Designing an antibody Fv against UPF0235 protein A2912_02605

The target is the bacterial UPF0235 protein A2912_02605: MDILVKVIPRSSKTEIIEQKENFLKIHLKAAPEKGKANRELINFLANHFKVAKSQIEILKGLTSKNKMIRLIKNQ

The starting Fv, numbered sequentially along each chain, is: VH: EVKLEESGGGLVQPGRSMKLSCVASGFKKGFGWMNWVRQSPEKGLEWIAQILDPGFKPETYYSDSVKGRFTISRDDSKSSVYLQMKNLRSEDMGIYYCTWDKFLPINWGQGTSVTVSS VL: DVVMTQTPLSLPVSLGDQASISCRSSQSLKSGNGGYLLHWYLQKPGQSPKLLIHRASNRASGVPDRFSGSGSGTDFTLKISRVEAEDLGVYFCSQGLNDPDTFGGGTKLELK

Predicted complex (target, then binder):
């Protein structure tokens, strides 16, 4: 399952602020530097979807606010 | 299956304007990016502009080489994406492709040729 | 922007030859715990580019198994085990992991 995720880093709270089919807009507390925001995003999505972190892959936008995320679901 | 058809290319004088169109069909529940990519003998394939596909706010992004001169837009009612090109230069000459990009350009149109000549 | 450097620029071959095309990126194309987001396209004369290999080594649908991709990090290779006439054209590597999408300069596979 592929999801477009828009990330707003350096927020006061990590939370989903908008959700549509195949789209999430997410505030992250972490700064964007040195992959911190990406690690926090993966942790948050793993908890939200109740999957392992290894099931979440960034396919596009590694350094961008708009990211294509692949959620690898078990059969 | 997404299918893409470009139009609007042709001969244009330097400094003038031209608008390209791309009609897209076969969209399924949309996610990803619509792009313009150009191909020239000197620079090969270059990404030019990107807009989020229908179903999202139309966020736009541009390469530095065209920023301020080109505008990407879309008309969801016509399933179309446009590239308004202003102040054209000889280095803008090439074949312009419309692409649909989930995370890599999977679907390419056949291209429309832009010739910039005095 | 991520710079994609292809070698050679021109690769003259005879039909039946093995061919090898190199692509180097200015930054790692590793997707966290995933694979490498390096893609290969073939543009036949008069056509638009068509996807051959995605994520370094995965053949696109309908692509013959004589095409194989390999590599990691910043260094990637496309191999054709036995060149056929339909394989002639220009090969491009690309990446989209780090915006914007960028492409290699191309390798023209042509008859001697």

All structures and outcomes here come from computed predictions, not from measurements.

The first candidate combines heavy-chain L52→Q with light-chain L37→P and ranks far below the starting design, which remains the parent until a candidate outranks it. The leucines rest against target L4 and L59, respectively, whereas the variant cannot be placed reliably. A polar amide and a backbone-constraining proline are probably poor substitutes at these hydrophobic contacts.

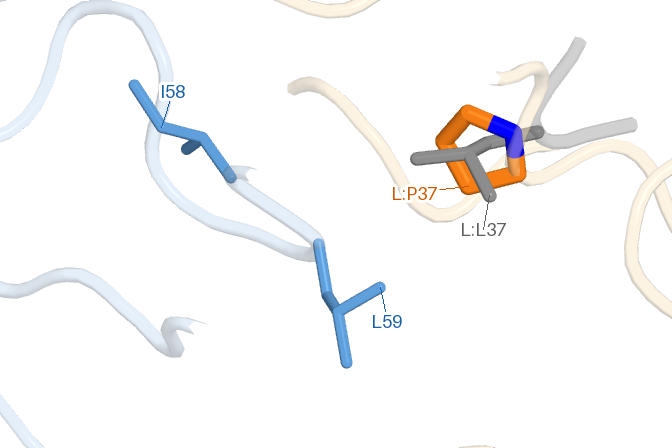
Light-chain L37→P is shown near target I58 and L59, with the old side chain gray, the new one orange and target residues blue. The close-ups each come from a single predicted structure, whose polar contacts are dashed; some don't hold up in repeat predictions, and the text doesn't count them.

With light-chain S31→A and L97→F, predicted binding is weaker. In the parent, S31 hydrogen-bonds to the backbone of target I58, while L97 lies against target L62 and pairs with the backbone of G61 and L62. The new binding mode is uncertain, but the missing hydroxyl or the bulkier ring could be responsible.

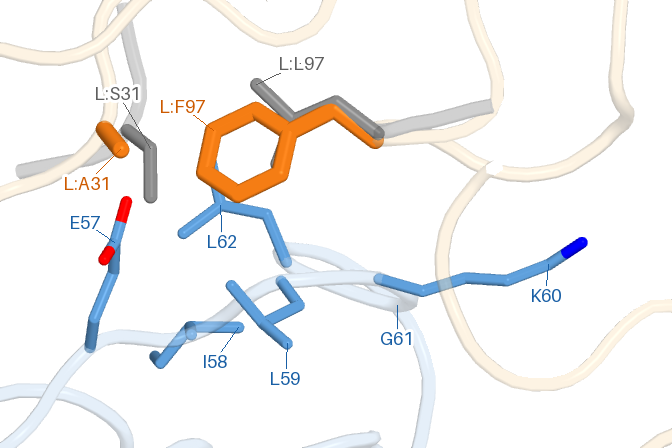
Light-chain L97→F and S31→A are shown with target E57 through L62.

Heavy-chain E59→L, D101→E and F103→Y, together with light-chain S31→D, give a much poorer predicted binder. The parent's heavy-chain E59 engages target K6 and N66, D101 pairs with K60, and F103 contacts L59. Leucine cannot reproduce the polar bonds of E59, although without a dependable structure the loss cannot be assigned to one change.

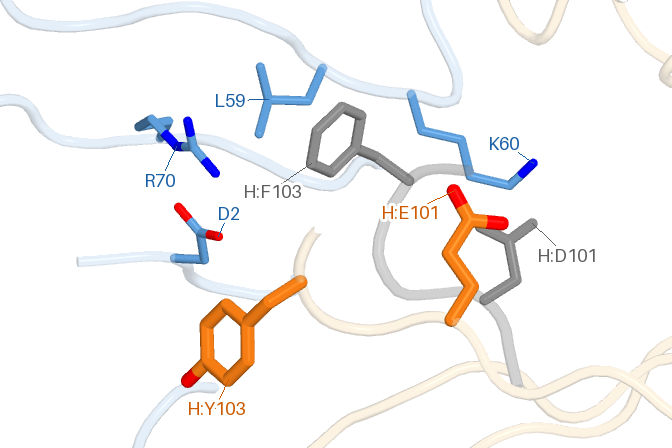
Heavy-chain F103→Y and D101→E are overlaid on the parent's pose near target D2, L59, K60 and R70.

The modelled interface deteriorates sharply with heavy-chain F103→L and light-chain S31→G, and no convincing arrangement emerges. Leucine offers less surface to target L59, while glycine has no hydroxyl for the backbone of target I58 and may loosen its loop.

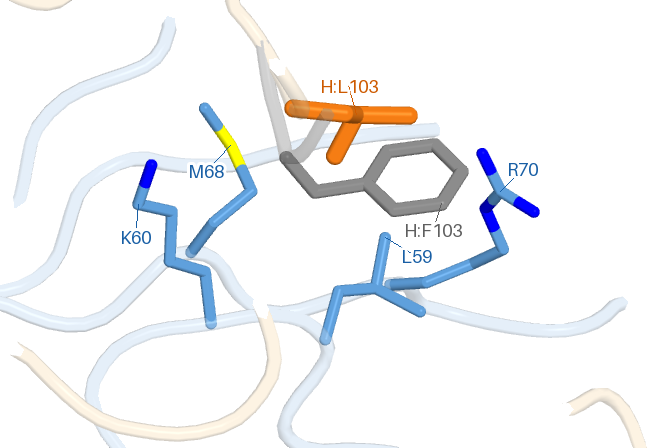
Heavy-chain F103→L is shown among target L59, K60, M68 and R70.

A candidate carrying heavy-chain K29→M, W33→R and D101→S plus light-chain D101→T ranks far lower. K29 has no lasting contact, but W33 lies against target L4, K60 and M68, and both aspartates form salt bridges with K60. The new contacts are unresolved; removing acids while adding arginine plausibly makes the site inhospitable to that lysine.

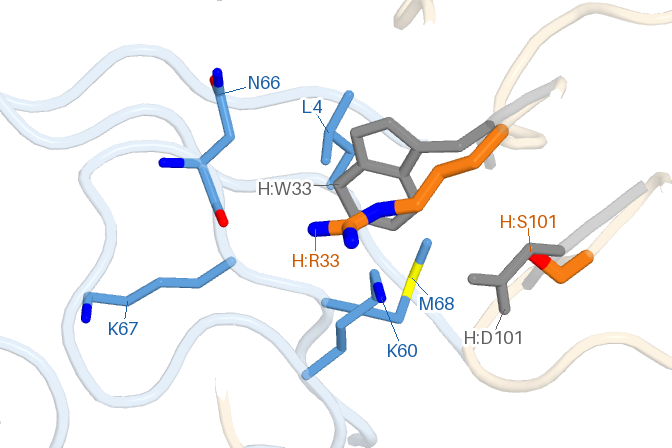
Heavy-chain W33→R and D101→S are overlaid on the parent's pose near target L4, K60 and M68.

Heavy-chain G55→N with light-chain G32→N is expected to be a stronger binder and becomes the parent. Neither glycine makes much contact. Heavy-chain N55 now hydrogen-bonds to target K20 and meets F23, while light-chain N32 fits against target I42 and I58 and hydrogen-bonds to the backbone of I56 and I58. These additions apparently outweigh losses elsewhere, including the salt bridge from heavy-chain K102 to target D2, though neither asparagine is tested alone.

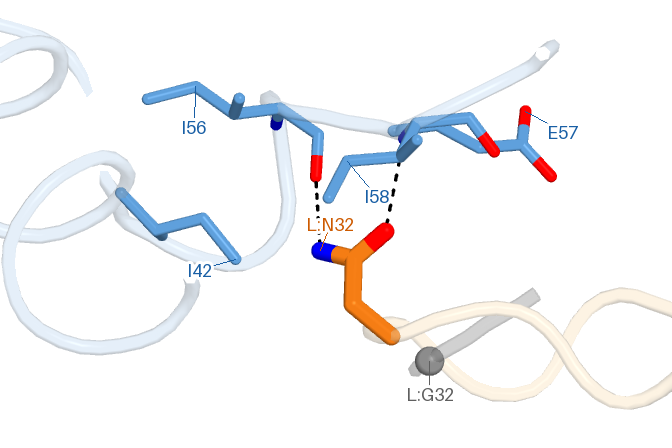
Light-chain G32→N is shown beside target I42, I56, E57 and I58.

Heavy-chain F31→V and light-chain N33→R leave the ranking essentially unchanged and are not kept. Valine gives up the phenylalanine's contact with target N22. Arginine retains contact with target E57 and reaches I56, I72 and the backbone of S54. Gains and losses may cancel, or both may matter little.

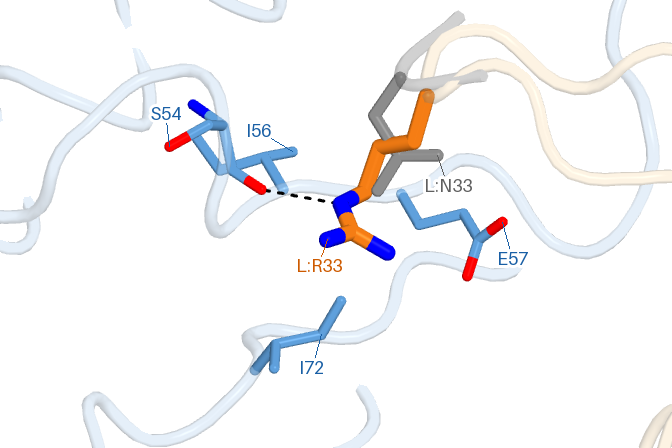
Light-chain N33→R is shown with target S54, I56, E57 and I72.

Predicted binding is much weaker after heavy-chain W33→E and F103→Y. Tyrosine preserves the contacts with target L59 and M68, but glutamate loses the tryptophan's packing against target K60 and N66 and only grazes L4. This points to the missing indole as the likelier cause, although the changes are not separated.

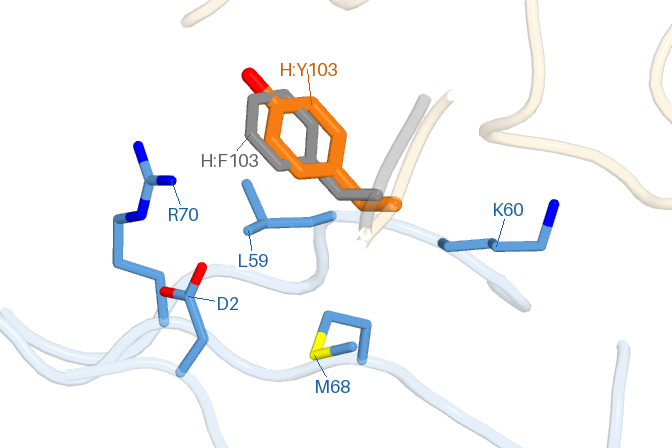
Heavy-chain F103→Y is shown near target L59, M68 and R70.

Light-chain N32→L and D101→N also produce a far poorer predicted binder. Leucine finds contacts with target N38, I42 and L62 but forfeits the hydrogen bonds to the I56 and I58 backbone. At position 101, the salt bridge to target K60 becomes a hydrogen bond from a neutral amide. The new packing seems unable to compensate for the polar interactions lost.

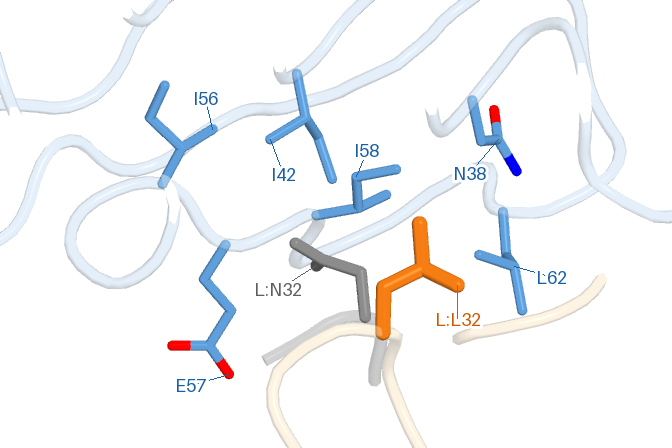
Light-chain N32→L is shown with target N38, I42, I56, I58 and L62.

Heavy-chain K28→T with light-chain S31→N, G35→K and D99→T ranks about level with the parent, which stays. Light-chain N31 preserves the bond to the target I58 backbone and adds one to E57, suggesting that a small neutral amide can stand in for serine. The other changed positions make marginal contact at most, before or after.

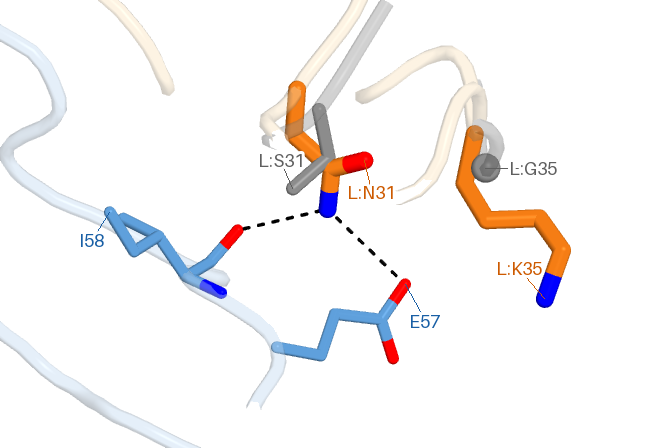
Light-chain S31→N and G35→K are shown beside target E57 and I58.

Combining heavy-chain G32→D with light-chain S31→H makes predicted binding far weaker. The glycine only brushes target L4 and M68, and the serine bonds to the target I58 backbone. Larger residues might crowd either site, but the variant's placement is too uncertain to tell.

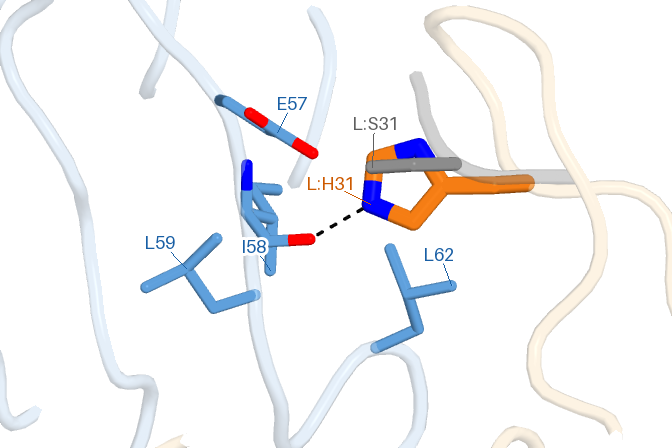
Light-chain S31→H is shown near target E57, I58, L59 and L62.

The candidate with heavy-chain F31→R and K102→I plus light-chain N33→Y and D101→E ranks lower. The new heavy-chain residues make little contact. In the light chain, position 33 trades target E57 for I42, S31 loses its bond to target I58, and E101 fails to maintain the salt bridge with target K60. That last loss suggests that side-chain length matters there as well as charge.

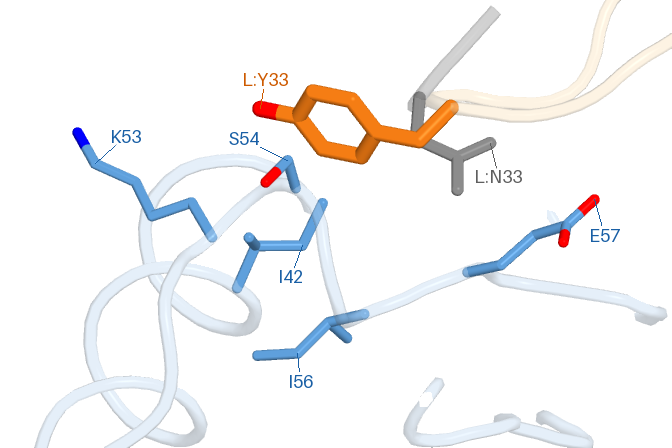
Light-chain N33→Y is shown with target I42, S54, I56 and E57.

Heavy-chain G30→D with light-chain N32→F, G96→E and L97→I is expected to be a much weaker binder. No trustworthy complex is available to explain this. Phenylalanine cannot supply the asparagine's hydrogen bonds to target I56 and I58, and the changes at light-chain 96 and 97 might disturb the backbone pairing with target G61 and L62.

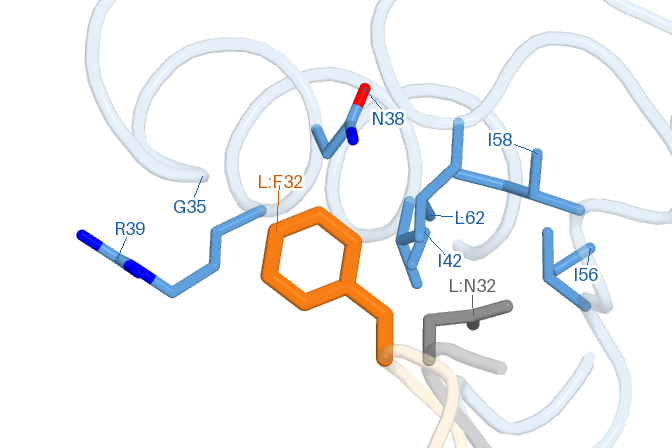
Light-chain N32→F is shown among target N38, I42, I56, I58 and L62.

With heavy-chain D101→E and K102→Y, the modelled interface improves, and both changes carry forward. Glutamate keeps the salt bridge to target K60, while tyrosine reaches target L4 from a position that had no steady partner. Heavy-chain F103 also gains a backbone hydrogen bond to target R70. The added contacts may explain the gain, and heavy-chain E101, previously part of a low-ranking candidate, is evidently acceptable in this setting.

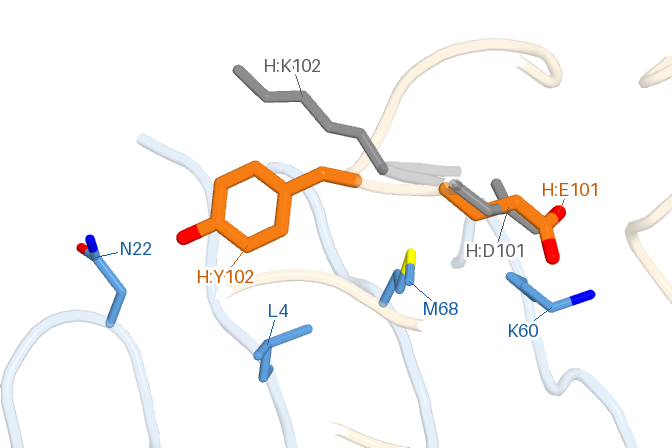
Heavy-chain D101→E and K102→Y are shown with target L4, N22, K60 and M68.

Heavy-chain F31→A and P105→K with light-chain G35→R and N98→Q yield a better predicted binder, which becomes the parent. Arginine lies along target E57 and forms a salt bridge, where glycine and the earlier lysine barely made contact. It is the most plausible contributor, though unproven, since the other changed residues hardly meet the target. Elsewhere, heavy-chain Y102 bonds to target N22 and heavy-chain L104 reaches target L59, while light-chain L97 loses its backbone pairing with target G61 and L62.

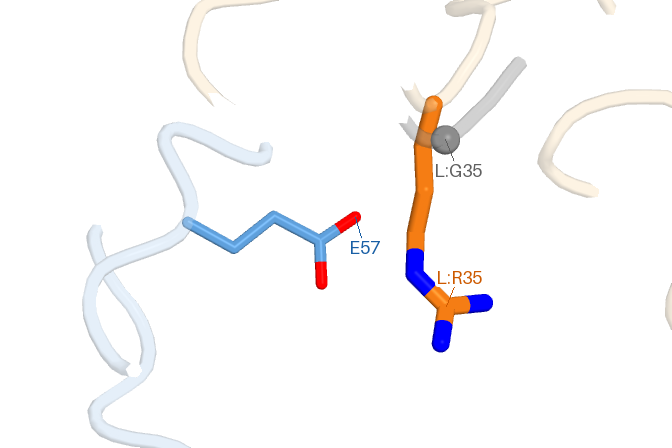
Light-chain G35→R is shown beside target E57.

Heavy-chain N55→E and light-chain N33→D together rank lower. Glutamate keeps the contact with target F23 and adds a salt bridge to K20. Aspartate stays against target E57 but now brings a like charge, and the repulsion may outweigh the new ion pair.

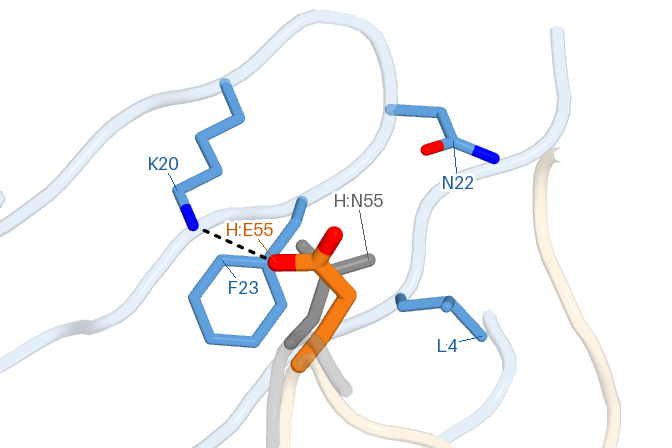
Heavy-chain N55→E is shown near target L4, K20, N22 and F23.

After heavy-chain Y102→S and light-chain D99→T, the modelled interface deteriorates. Serine loses the tyrosine's hydrogen bond to target N22 and only skims M68, while neighbouring heavy-chain F103 loses its backbone bond to target R70. Light-chain D99 has only glancing contacts, and D99→T appeared earlier in a level-ranking candidate, so removing the tyrosine is the likelier cause.

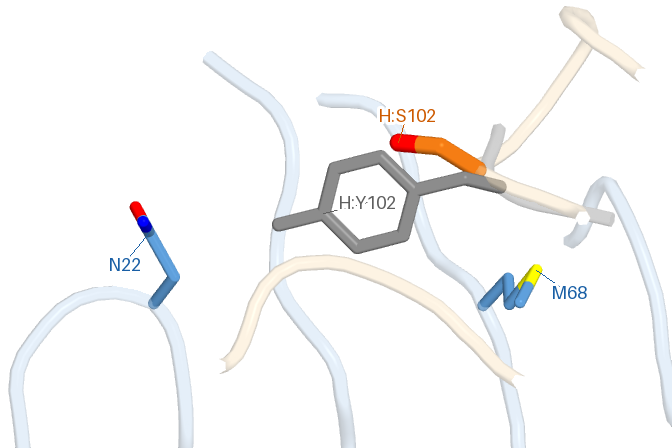
Heavy-chain Y102→S is shown with target N22 and M68.

The best design overall carries heavy-chain F31→A, G55→N, D101→E, K102→Y and P105→K with light-chain G32→N, G35→R and N98→Q. It ranks far above the start, and its interface is predicted with confidence. Its sequence is: VH: EVKLEESGGGLVQPGRSMKLSCVASGFKKGAGWMNWVRQSPEKGLEWIAQILDPNFKPETYYSDSVKGRFTISRDDSKSSVYLQMKNLRSEDMGIYYCTWEYFLKINWGQGTSVTVSS VL: DVVMTQTPLSLPVSLGDQASISCRSSQSLKSNNGRYLLHWYLQKPGQSPKLLIHRASNRASGVPDRFSGSGSGTDFTLKISRVEAEDLGVYFCSQGLQDPDTFGGGTKLELK

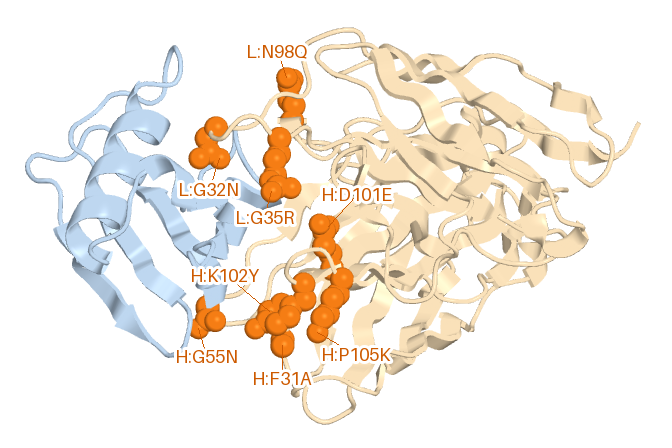
The final complex is shown with the target pale blue, the binder pale orange and side chains that differ from the start as orange spheres.

The predictions favor a binder that combines aromatic packing on the target's strands with closely fitted polar contacts. Heavy-chain W33, F56 and F103 cover the surface around target L4, F23, L59, K60 and M68, supported by light-chain L37 and L97 against target L59 and L62. Tyrosine suits heavy-chain 102, and asparagine suits heavy-chain 55. The target's lysines are best met by acids: heavy-chain E59 for K6, and heavy-chain E101 or D101 together with light-chain D101 for K60.

Along target I56 to I58, the predictions favor small neutral hydrogen-bonding groups, namely serine or asparagine at light-chain 31 and asparagine at 32, with arginine at light-chain 35 to pair with target E57. They disfavor a charged replacement for heavy-chain W33, a small residue in place of heavy-chain Y102, hydrophobic residues at light-chain 32, an acid at light-chain 33, and the tested substitutes for light-chain D101. Because every candidate combines changes, each of these preferences remains an inference.